# A nanobody against an alphaproteobacterial histidine kinase

The target is a histidine kinase from Alphaproteobacteria, and the sequence shown may be just one of its domains.

Target sequence: MIVADILKNKGSSVTMVRPDETALDLSERLRAERIGAAIVSADGHAVDGIISERDLAYGLAAHASRLPTVPVASLMTKVVVFCSPDDPINDVMGVMTQKRIRHLPVKDGDDLVGLISIGDVLKLRLSEMKLEADVLLDYVRVQR

Starting nanobody (VHH): EVQLVESGGGLVQAGGSLRLSCVASGIILSDHNLAWYRQPPGNERDWVATIFDDNTYYADSVKGRFTVSRDNAKNTLYLQMNSLEPEDTATYYCWDSDSQIWGQGTLVTVSS

Backbone model:
């Protein structure tokens, strides 16, 4: 299974936030949409950075009671790792685990086509393992 | 080791100007998301300005008076402060969100 299979189930919609939105605005957006991360974009097209629940947690340590007013631009991660729709799930899972990345934007050429989480990858991998087990069970039932 | 070292603070009269510098080591400054913060006496740190790539953002209290910039060849972040007011008195810090590192700060005092 490949990243494109996640996008079929989850959808290709990507939540974007502007760099001048506050950490409070971000946390409200993450809660309302039930997501753990968003893409930061000044123009609504370019990927300027990524911002996540982890960045809010680190932000609390760094900024304390000022955190709610800190702009996303000051909290985001600028160095972004991408994947492709054609990437195998196992390879993506390996990269995310090794680099401790919980969210990974998906690019098809220059186009941002999705944002996947480690939870999305695990869900699909578990479905894959279930299918593999069912095939092996059917094989055992046929082989007497 | 990532280090950020601020300099250029001092005493200045209201209406004056000052330029702060933040020299970075252990990172390539153009690859990072950098910001200026300030801590007024007896208060918490407040965000001042952020720069990433060619994009700049400013707190409302400094917009039009302060300009954030960088010199990639010197690996240095700048804050040009014009039309200074006594309320701008603070210790100014540079911040790198990617590495989660603060500089040691530089004190700016604006006298009336």

The target site includes helical residues Tyr58, Ala62, His63 and Ala73 to Leu75, the strand residue Asp48, and loop residues such as Pro19, Arg66, Pro71 and Met76 to Lys78. Numbering is sequential along each chain, not an antibody scheme. All structures and binding changes here are computed, and none has been checked by measurement.

Every swap is in the nanobody. Each mutant is built on and compared with the running best, initially the starting design.

## The CDR loops along the Ala73–Lys78 stretch

Q: What does p.Ser97Tyr do in CDR3?

A: It is predicted to weaken binding greatly. Ser97 rests against target Leu75 and hydrogen-bonds to the backbone of Met76. With tyrosine, no reliable complex emerges. A large ring probably cannot fit so close to the target's main chain. The starting design remains the running best.

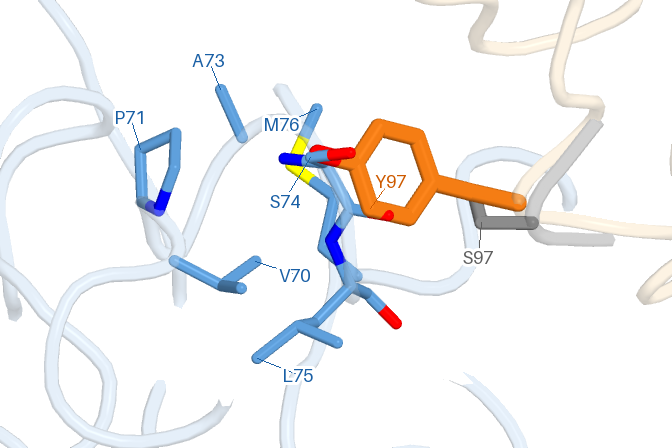
Close-up of p.Ser97Tyr laid onto the earlier pose near Ser74, Leu75 and Met76, with the old side chain gray, the new one orange and target residues blue. The close-ups each come from a single predicted structure, whose polar contacts are dashed; the text goes by what most predictions agree on, which may be fewer bonds.

Q: How does p.Phe52Asp + p.Asn55Gly + p.Trp95Arg fare?

A: This mutant is expected to be a much weaker binder and is dropped. In CDR2, Phe52 lies against target Pro19, Asp48, Met76 and Lys78, while Asn55 only grazes Ala42 and Asp48. In CDR3, Trp95 touches Ala62 and hydrogen-bonds to the Ser74 backbone. The mutant's placement is uncertain. Trading two rings for charges may be costly, but the swaps cannot be judged separately.

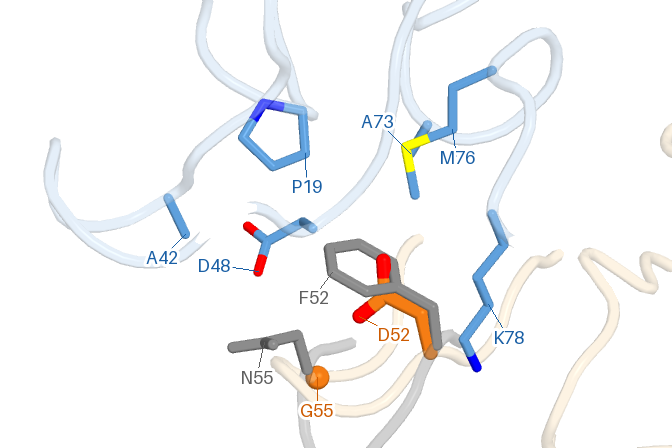
Close-up of p.Phe52Asp + p.Asn55Gly with target Pro19, Asp48, Met76 and Lys78.

Q: What follows from p.Ala35Asp + p.Tyr57Asn + p.Asp98Glu?

A: The combination is predicted to be harmless, leaving binding about the same. In CDR1, Asp35 hydrogen-bonds to target Ser74, which alanine hardly reached. In CDR2, Asn57 merely brushes Pro19 and Asp20, where tyrosine packed. In CDR3, Glu98 loses aspartate's bond to the Lys78 backbone. The bond to the Ser74 backbone passes from nanobody Trp95 to Ser97. Gains and losses may cancel, and the running best stays.

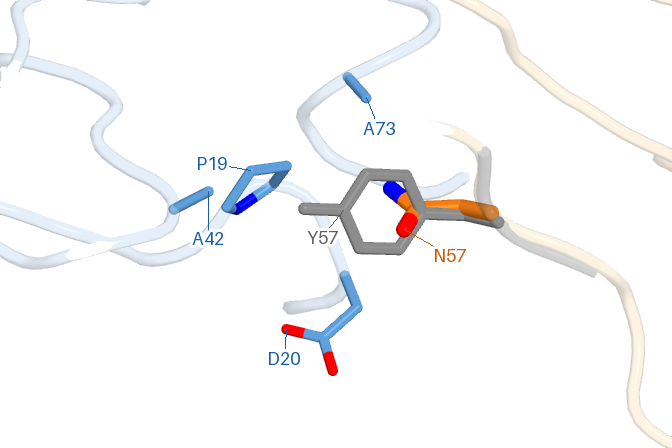
Close-up of p.Tyr57Asn with target Pro19, Asp20 and Ala73.

Q: What is the effect of p.Asn33Tyr + p.Asp53Glu?

A: The pair is predicted to impair binding severely and is discarded. Asn33 in CDR1 hydrogen-bonds to the target's Ala73 backbone and touches Met76. Asp53 in CDR2 forms a salt bridge with Lys78 but sits near the similarly charged Asp48. No dependable arrangement is found for the mutant. Glutamate keeps the charge, so tyrosine's bulk is the likelier, though unproven, cause.

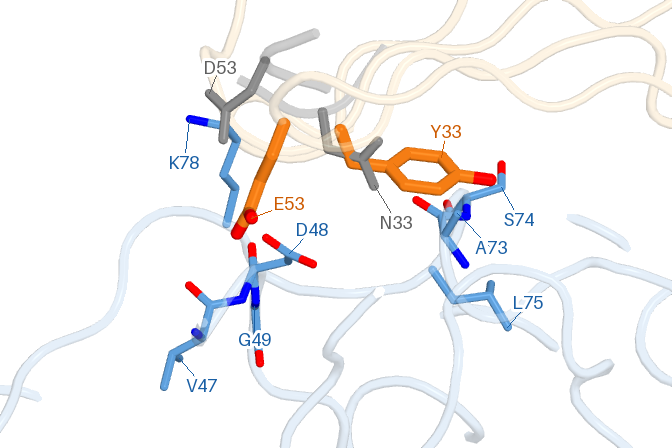
Close-up of p.Asn33Tyr + p.Asp53Glu laid onto the earlier pose near target Asp48, Ala73 and Lys78.

Q: How does p.Ala35Leu + p.Asp98Leu compare?

A: Binding is predicted to weaken sharply, so neither swap is kept. Ala35 has only a glancing contact with target Ser74, and Asp98 hydrogen-bonds to the Lys78 backbone. The mutant cannot be placed with confidence. Leucine cannot make that bond, but the mutant carrying Glu98 lost it without overall harm, so greasy bulk at either position may matter more.

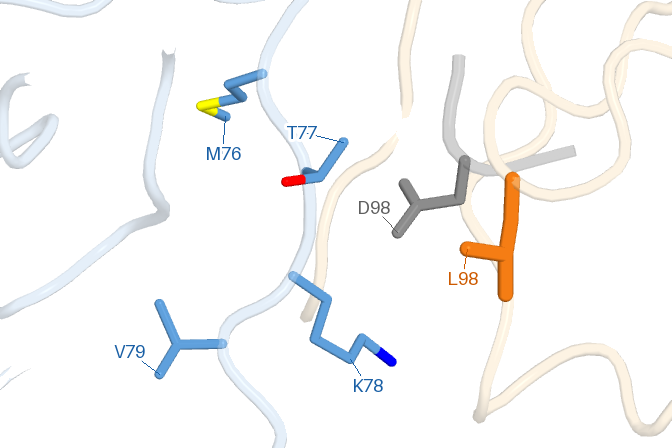
Close-up of p.Asp98Leu with target Met76, Thr77 and Lys78.

## The surface around Met76

Q: What happens with p.Phe52Ala?

A: It is predicted to be very harmful and is not retained. The ring spanned target Pro19, Asp48, Met76 and Lys78, whereas alanine scarcely reaches Met76. Nanobody Asn33 also loses its hold on Ala73 and Met76. New packing by nanobody Trp47 and Tyr57 evidently does not compensate. The ring seems both to cover the target and to steady its neighbor.

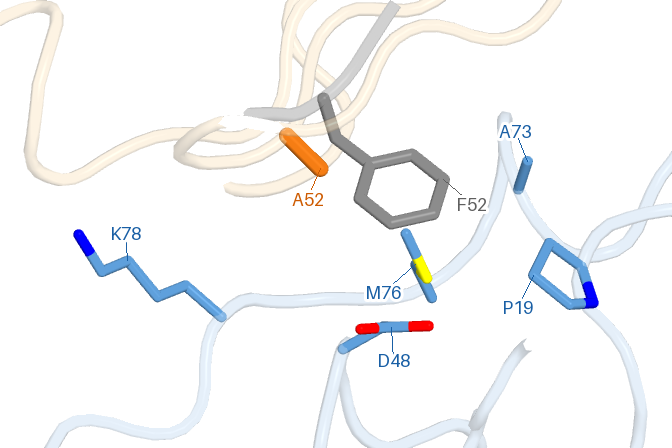
Close-up of p.Phe52Ala with target Pro19, Asp48, Met76 and Lys78.

Q: What does p.Asn33Asp do?

A: A much weaker binder is expected, and Asn33 stays. Asparagine hydrogen-bonds to the target's Ala73 backbone, while the aspartate mutant yields no trustworthy structure. The two side chains are nearly the same shape, which points to chemistry: aspartate lacks the amide hydrogen-bond donor and would put a negative charge near backbone carbonyls.

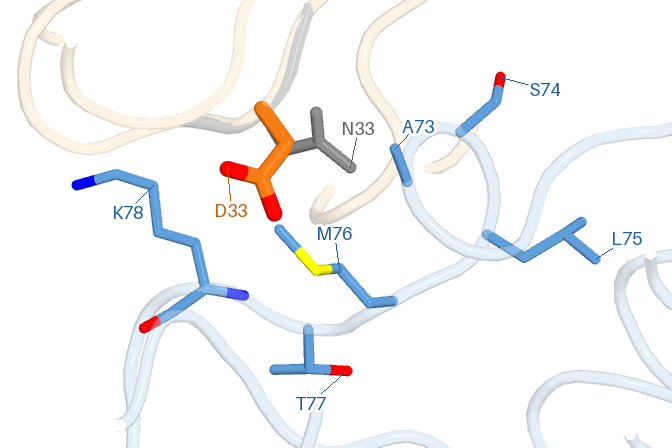
Close-up of p.Asn33Asp laid onto the earlier pose along target Ala73 to Lys78.

Q: And p.Asn33Met?

A: It is predicted to impair binding heavily and is set aside. Methionine might seem suited to asparagine's contact with target Met76, but it is longer and cannot donate a hydrogen bond to Ala73. The complex is again unresolved, suggesting that hydrophobic contact is no substitute for the amide.

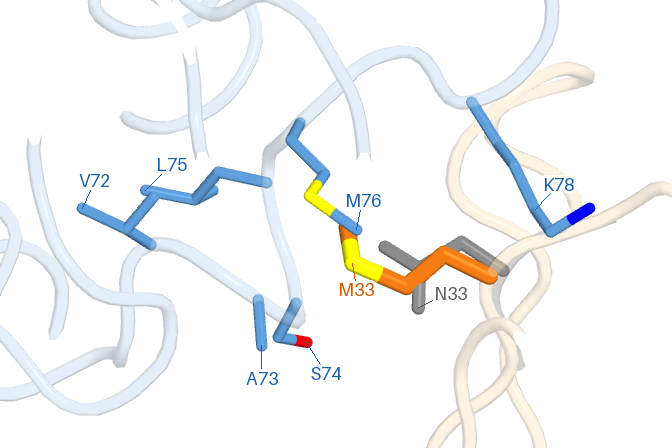
Close-up of p.Asn33Met laid onto the earlier pose near target Ala73, Ser74 and Met76.

Q: What comes of p.His32Tyr + p.Tyr57Phe + p.Asp98Ile?

A: The trio is predicted to weaken binding and is dropped. Tyr32 in CDR1 packs against target Thr77 and Lys78, where histidine only skimmed Lys78. Phe57 keeps Pro19 and exchanges Asp20 for Asp48, Ala73 and Met76. However, Ile98 makes no lasting contact, forfeiting the Lys78 backbone bond. Nanobody Asn33 slips off Met76, and Phe52 off Pro19 and Asp48. The added packing apparently fails to repay these losses.

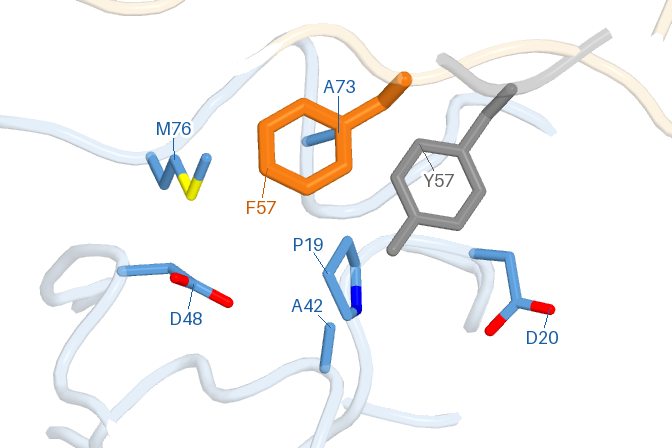
Close-up of p.Tyr57Phe with target Pro19, Asp20, Asp48, Ala73 and Met76.

Q: How does p.Asn55Asp + p.Tyr57Ala + p.Ser97Asp fare?

A: It is predicted to be strongly harmful, so the starting design stands. Originally, Asn55 lies near target Asp48, Tyr57 covers Pro19 and Asp20, and Ser97 bonds to the Met76 backbone. No convincing complex forms in the model. Repulsion from Asp48, a lost ring and a charge against the backbone could each contribute.

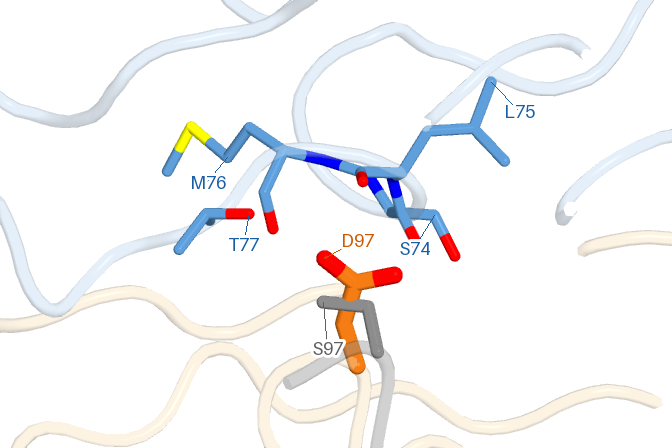
Close-up of p.Ser97Asp laid onto the earlier pose along target Ser74 to Thr77.

## CDR3 and the target helices

Q: What does p.Trp95Gln do?

A: It is predicted to strengthen binding, and the mutant becomes the running best. Tryptophan packed against target Ala62 and bonded to the Ser74 backbone, while glutamine only brushes these residues and His63. Elsewhere, nanobody Tyr57 gains a hydrogen bond to Asp48, Asn33 shifts its packing from Met76 to Ser74, Phe52 moves from Pro19 to Thr77, and Glu44 loses its bond to Ser65. Glutamine's own contacts do not explain the gain, which may come from this resettling.

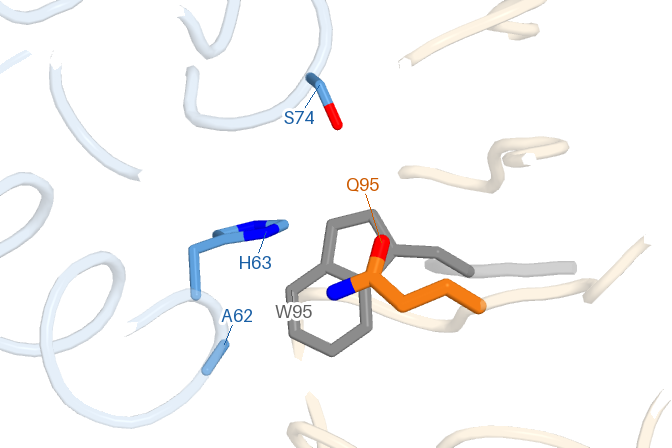
Close-up of p.Trp95Gln with target Ala62, His63 and Ser74.

Q: What is the result of p.Thr50Val + p.Gln95Trp + p.Ser97Asn?

A: This mutant is expected to be a stronger binder, and all three swaps carry forward. Val50 in CDR2 packs on target Ala73 and Ser74, which threonine now only grazed. The restored Trp95 lies against Ala62 and His63. Ser97 had been bonding to the Ser74 backbone, whereas Asn97 bonds to the backbones of both Leu75 and Met76. Nanobody Tyr57 loses its Asp48 bond. An amide can both donate and accept hydrogen bonds, which suits exposed main chain, but its contribution is not isolated.

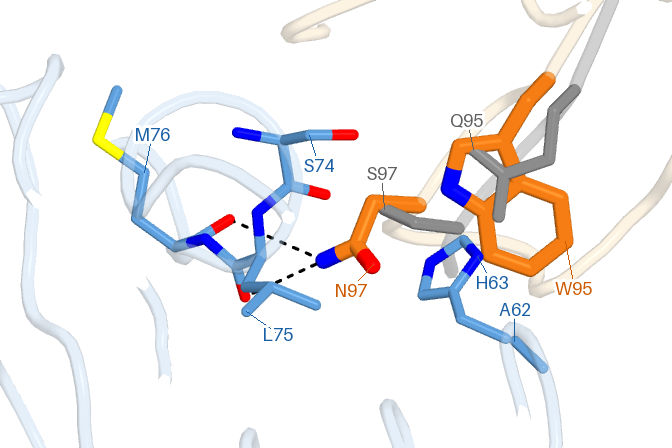
Close-up of p.Ser97Asn + p.Gln95Trp with target Ala62, His63, Ser74, Leu75 and Met76.

## Lys78 and the neighboring backbone

Q: How does p.Val50Thr + p.Asp53Leu compare?

A: The pair is predicted to improve binding and gives the new running best. Thr50 touches target Ala73 and Ser74 more lightly than valine did. Leu53 packs against Lys78, giving up aspartate's salt bridge but also removing a negative charge beside Asp48. Nanobody Asp31 now bridges to Lys78, and the backbone of framework Arg45 bonds to Arg66. Relieving repulsion while keeping the lysine paired is a plausible explanation, though neither swap is tested alone.

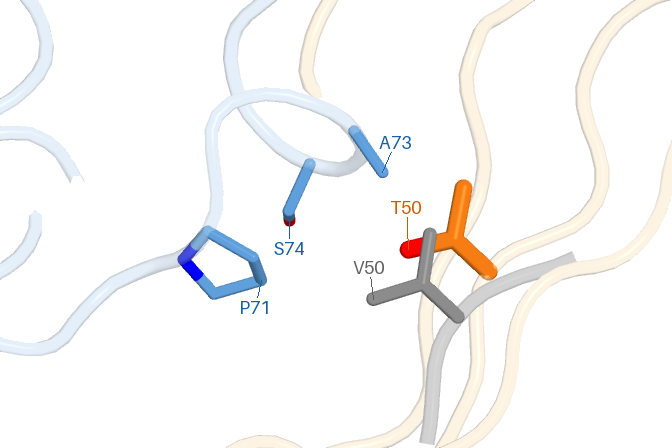
Close-up of p.Val50Thr with target Pro71, Ala73 and Ser74.

Q: What happens with p.His32Glu + p.Leu53Asp + p.Asn97Ser?

A: Binding is predicted to weaken greatly, and the running best is unchanged. Glu32 packs on target Lys78 and bonds to its backbone, where histidine had no stable contact. But Asp53 hardly reaches the lysine that leucine packed against, and Ser97 loses asparagine's grip on Leu75 and Met76. Nanobody Trp95 also leaves Ala62. These losses probably outweigh the new bond.

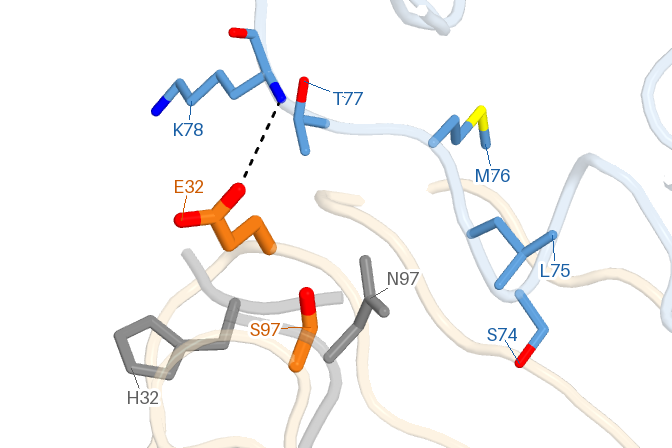
Close-up of p.Asn97Ser + p.His32Glu along target Ser74 to Lys78.

Q: What does p.Asn33Ser do?

A: The swap is predicted to be very harmful and is rejected. Asn33 now bonds to the backbones of target Ala73 and Met76 and packs on Ser74. Serine makes only faint contact, and nanobody Tyr57 loses the Asp48 bond it had regained. Although serine can donate a hydrogen bond, it appears too short to span this gap.

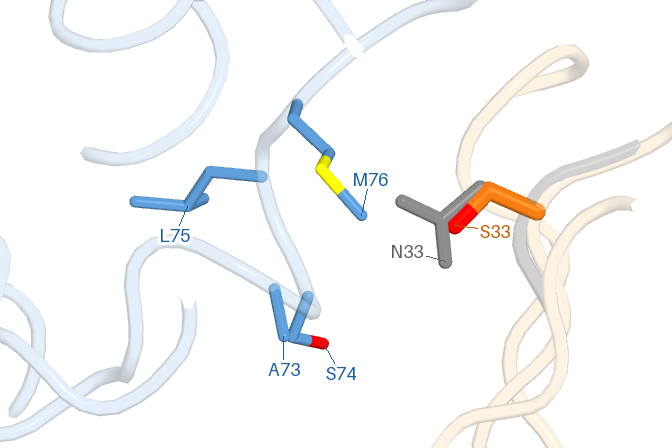
Close-up of p.Asn33Ser along target Ala73 to Met76.

Q: What about p.Asn97Pro?

A: A far weaker binder is expected, so Asn97 is kept. Proline has no polar side chain to bond with the target's Leu75 and Met76 backbone, and its ring may distort CDR3. With no credible model of this complex, the two effects cannot be separated.

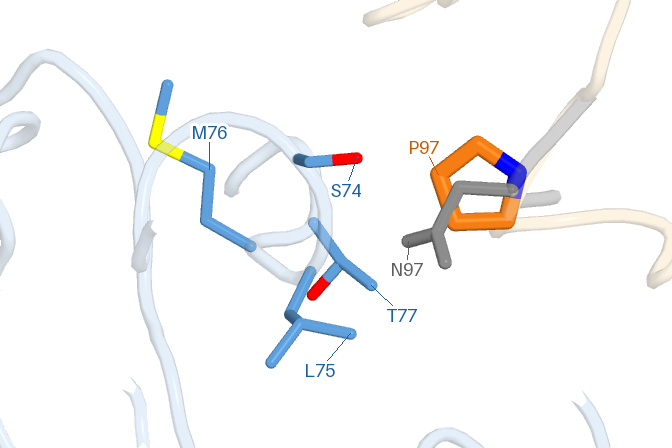
Close-up of p.Asn97Pro laid onto the earlier pose along target Ser74 to Thr77.

Q: What is the effect of p.Phe52Arg?

A: It is predicted to impair binding, and Phe52 stays. Phenylalanine packs across target Met76, Thr77 and Lys78. Arginine keeps the Lys78 contact and bonds to the Asp48 backbone, but abandons Met76 and Thr77, while nanobody Tyr57 loses its Asp48 bond. A flexible, charged chain seems to cover this patch less well than a flat ring.

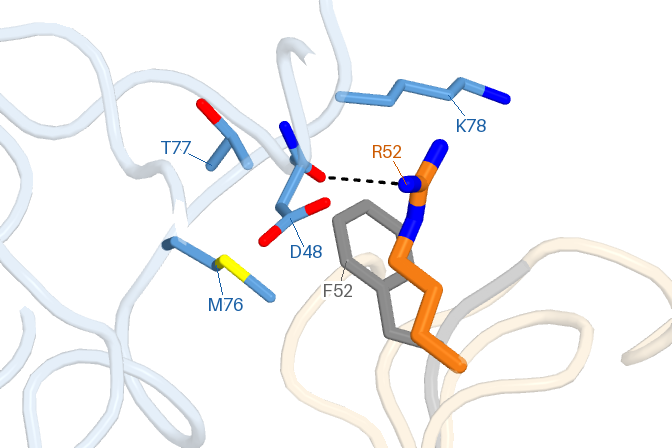
Close-up of p.Phe52Arg with target Asp48, Met76, Thr77 and Lys78.

## The whole interface

The overall best is the mutant made by p.Val50Thr + p.Asp53Leu. Positions 50 and 95 have returned to their original residues, so it differs from the start only by p.Asp53Leu + p.Ser97Asn. It is expected to be a much stronger binder than the starting design, and its interface is modelled with confidence.

Final nanobody: EVQLVESGGGLVQAGGSLRLSCVASGIILSDHNLAWYRQPPGNERDWVATIFLDNTYYADSVKGRFTVSRDNAKNTLYLQMNSLEPEDTATYYCWDNDSQIWGQGTLVTVSS

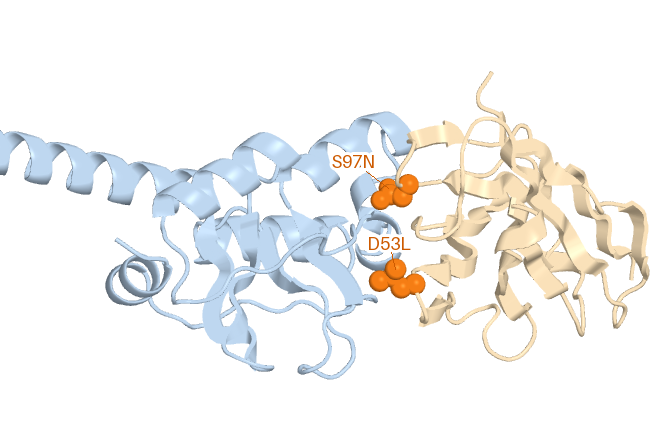
The final complex, with the target pale blue, the nanobody pale orange and side chains that differ from the start shown as orange spheres.

The predictions favor asparagines at nanobody positions 33 and 97, bonding to the target backbone at Ala73, Leu75 and Met76. They also favor phenylalanine at 52, over Met76 to Lys78. Leucine at 53 appears to suit Lys78 while Asp31 supplies the salt bridge, though it only arrives alongside another swap. Position 95 is more flexible, with glutamine and tryptophan each appearing in a mutant predicted to improve binding.

Around this core, nanobody Tyr57 covers target Pro19, Ala73 and Met76 and bonds to Asp48. Framework residues, never varied here, add aromatic contacts from Tyr37 and Trp102 to His63 and from Trp47 to Pro71, plus a salt bridge from Asp46 to Arg66.

The predictions argue against shortening, lengthening or charging the side chain at 33, against tyrosine or proline at 97, against losing the ring at 52 and, more tentatively, against negative charge beside target Asp48.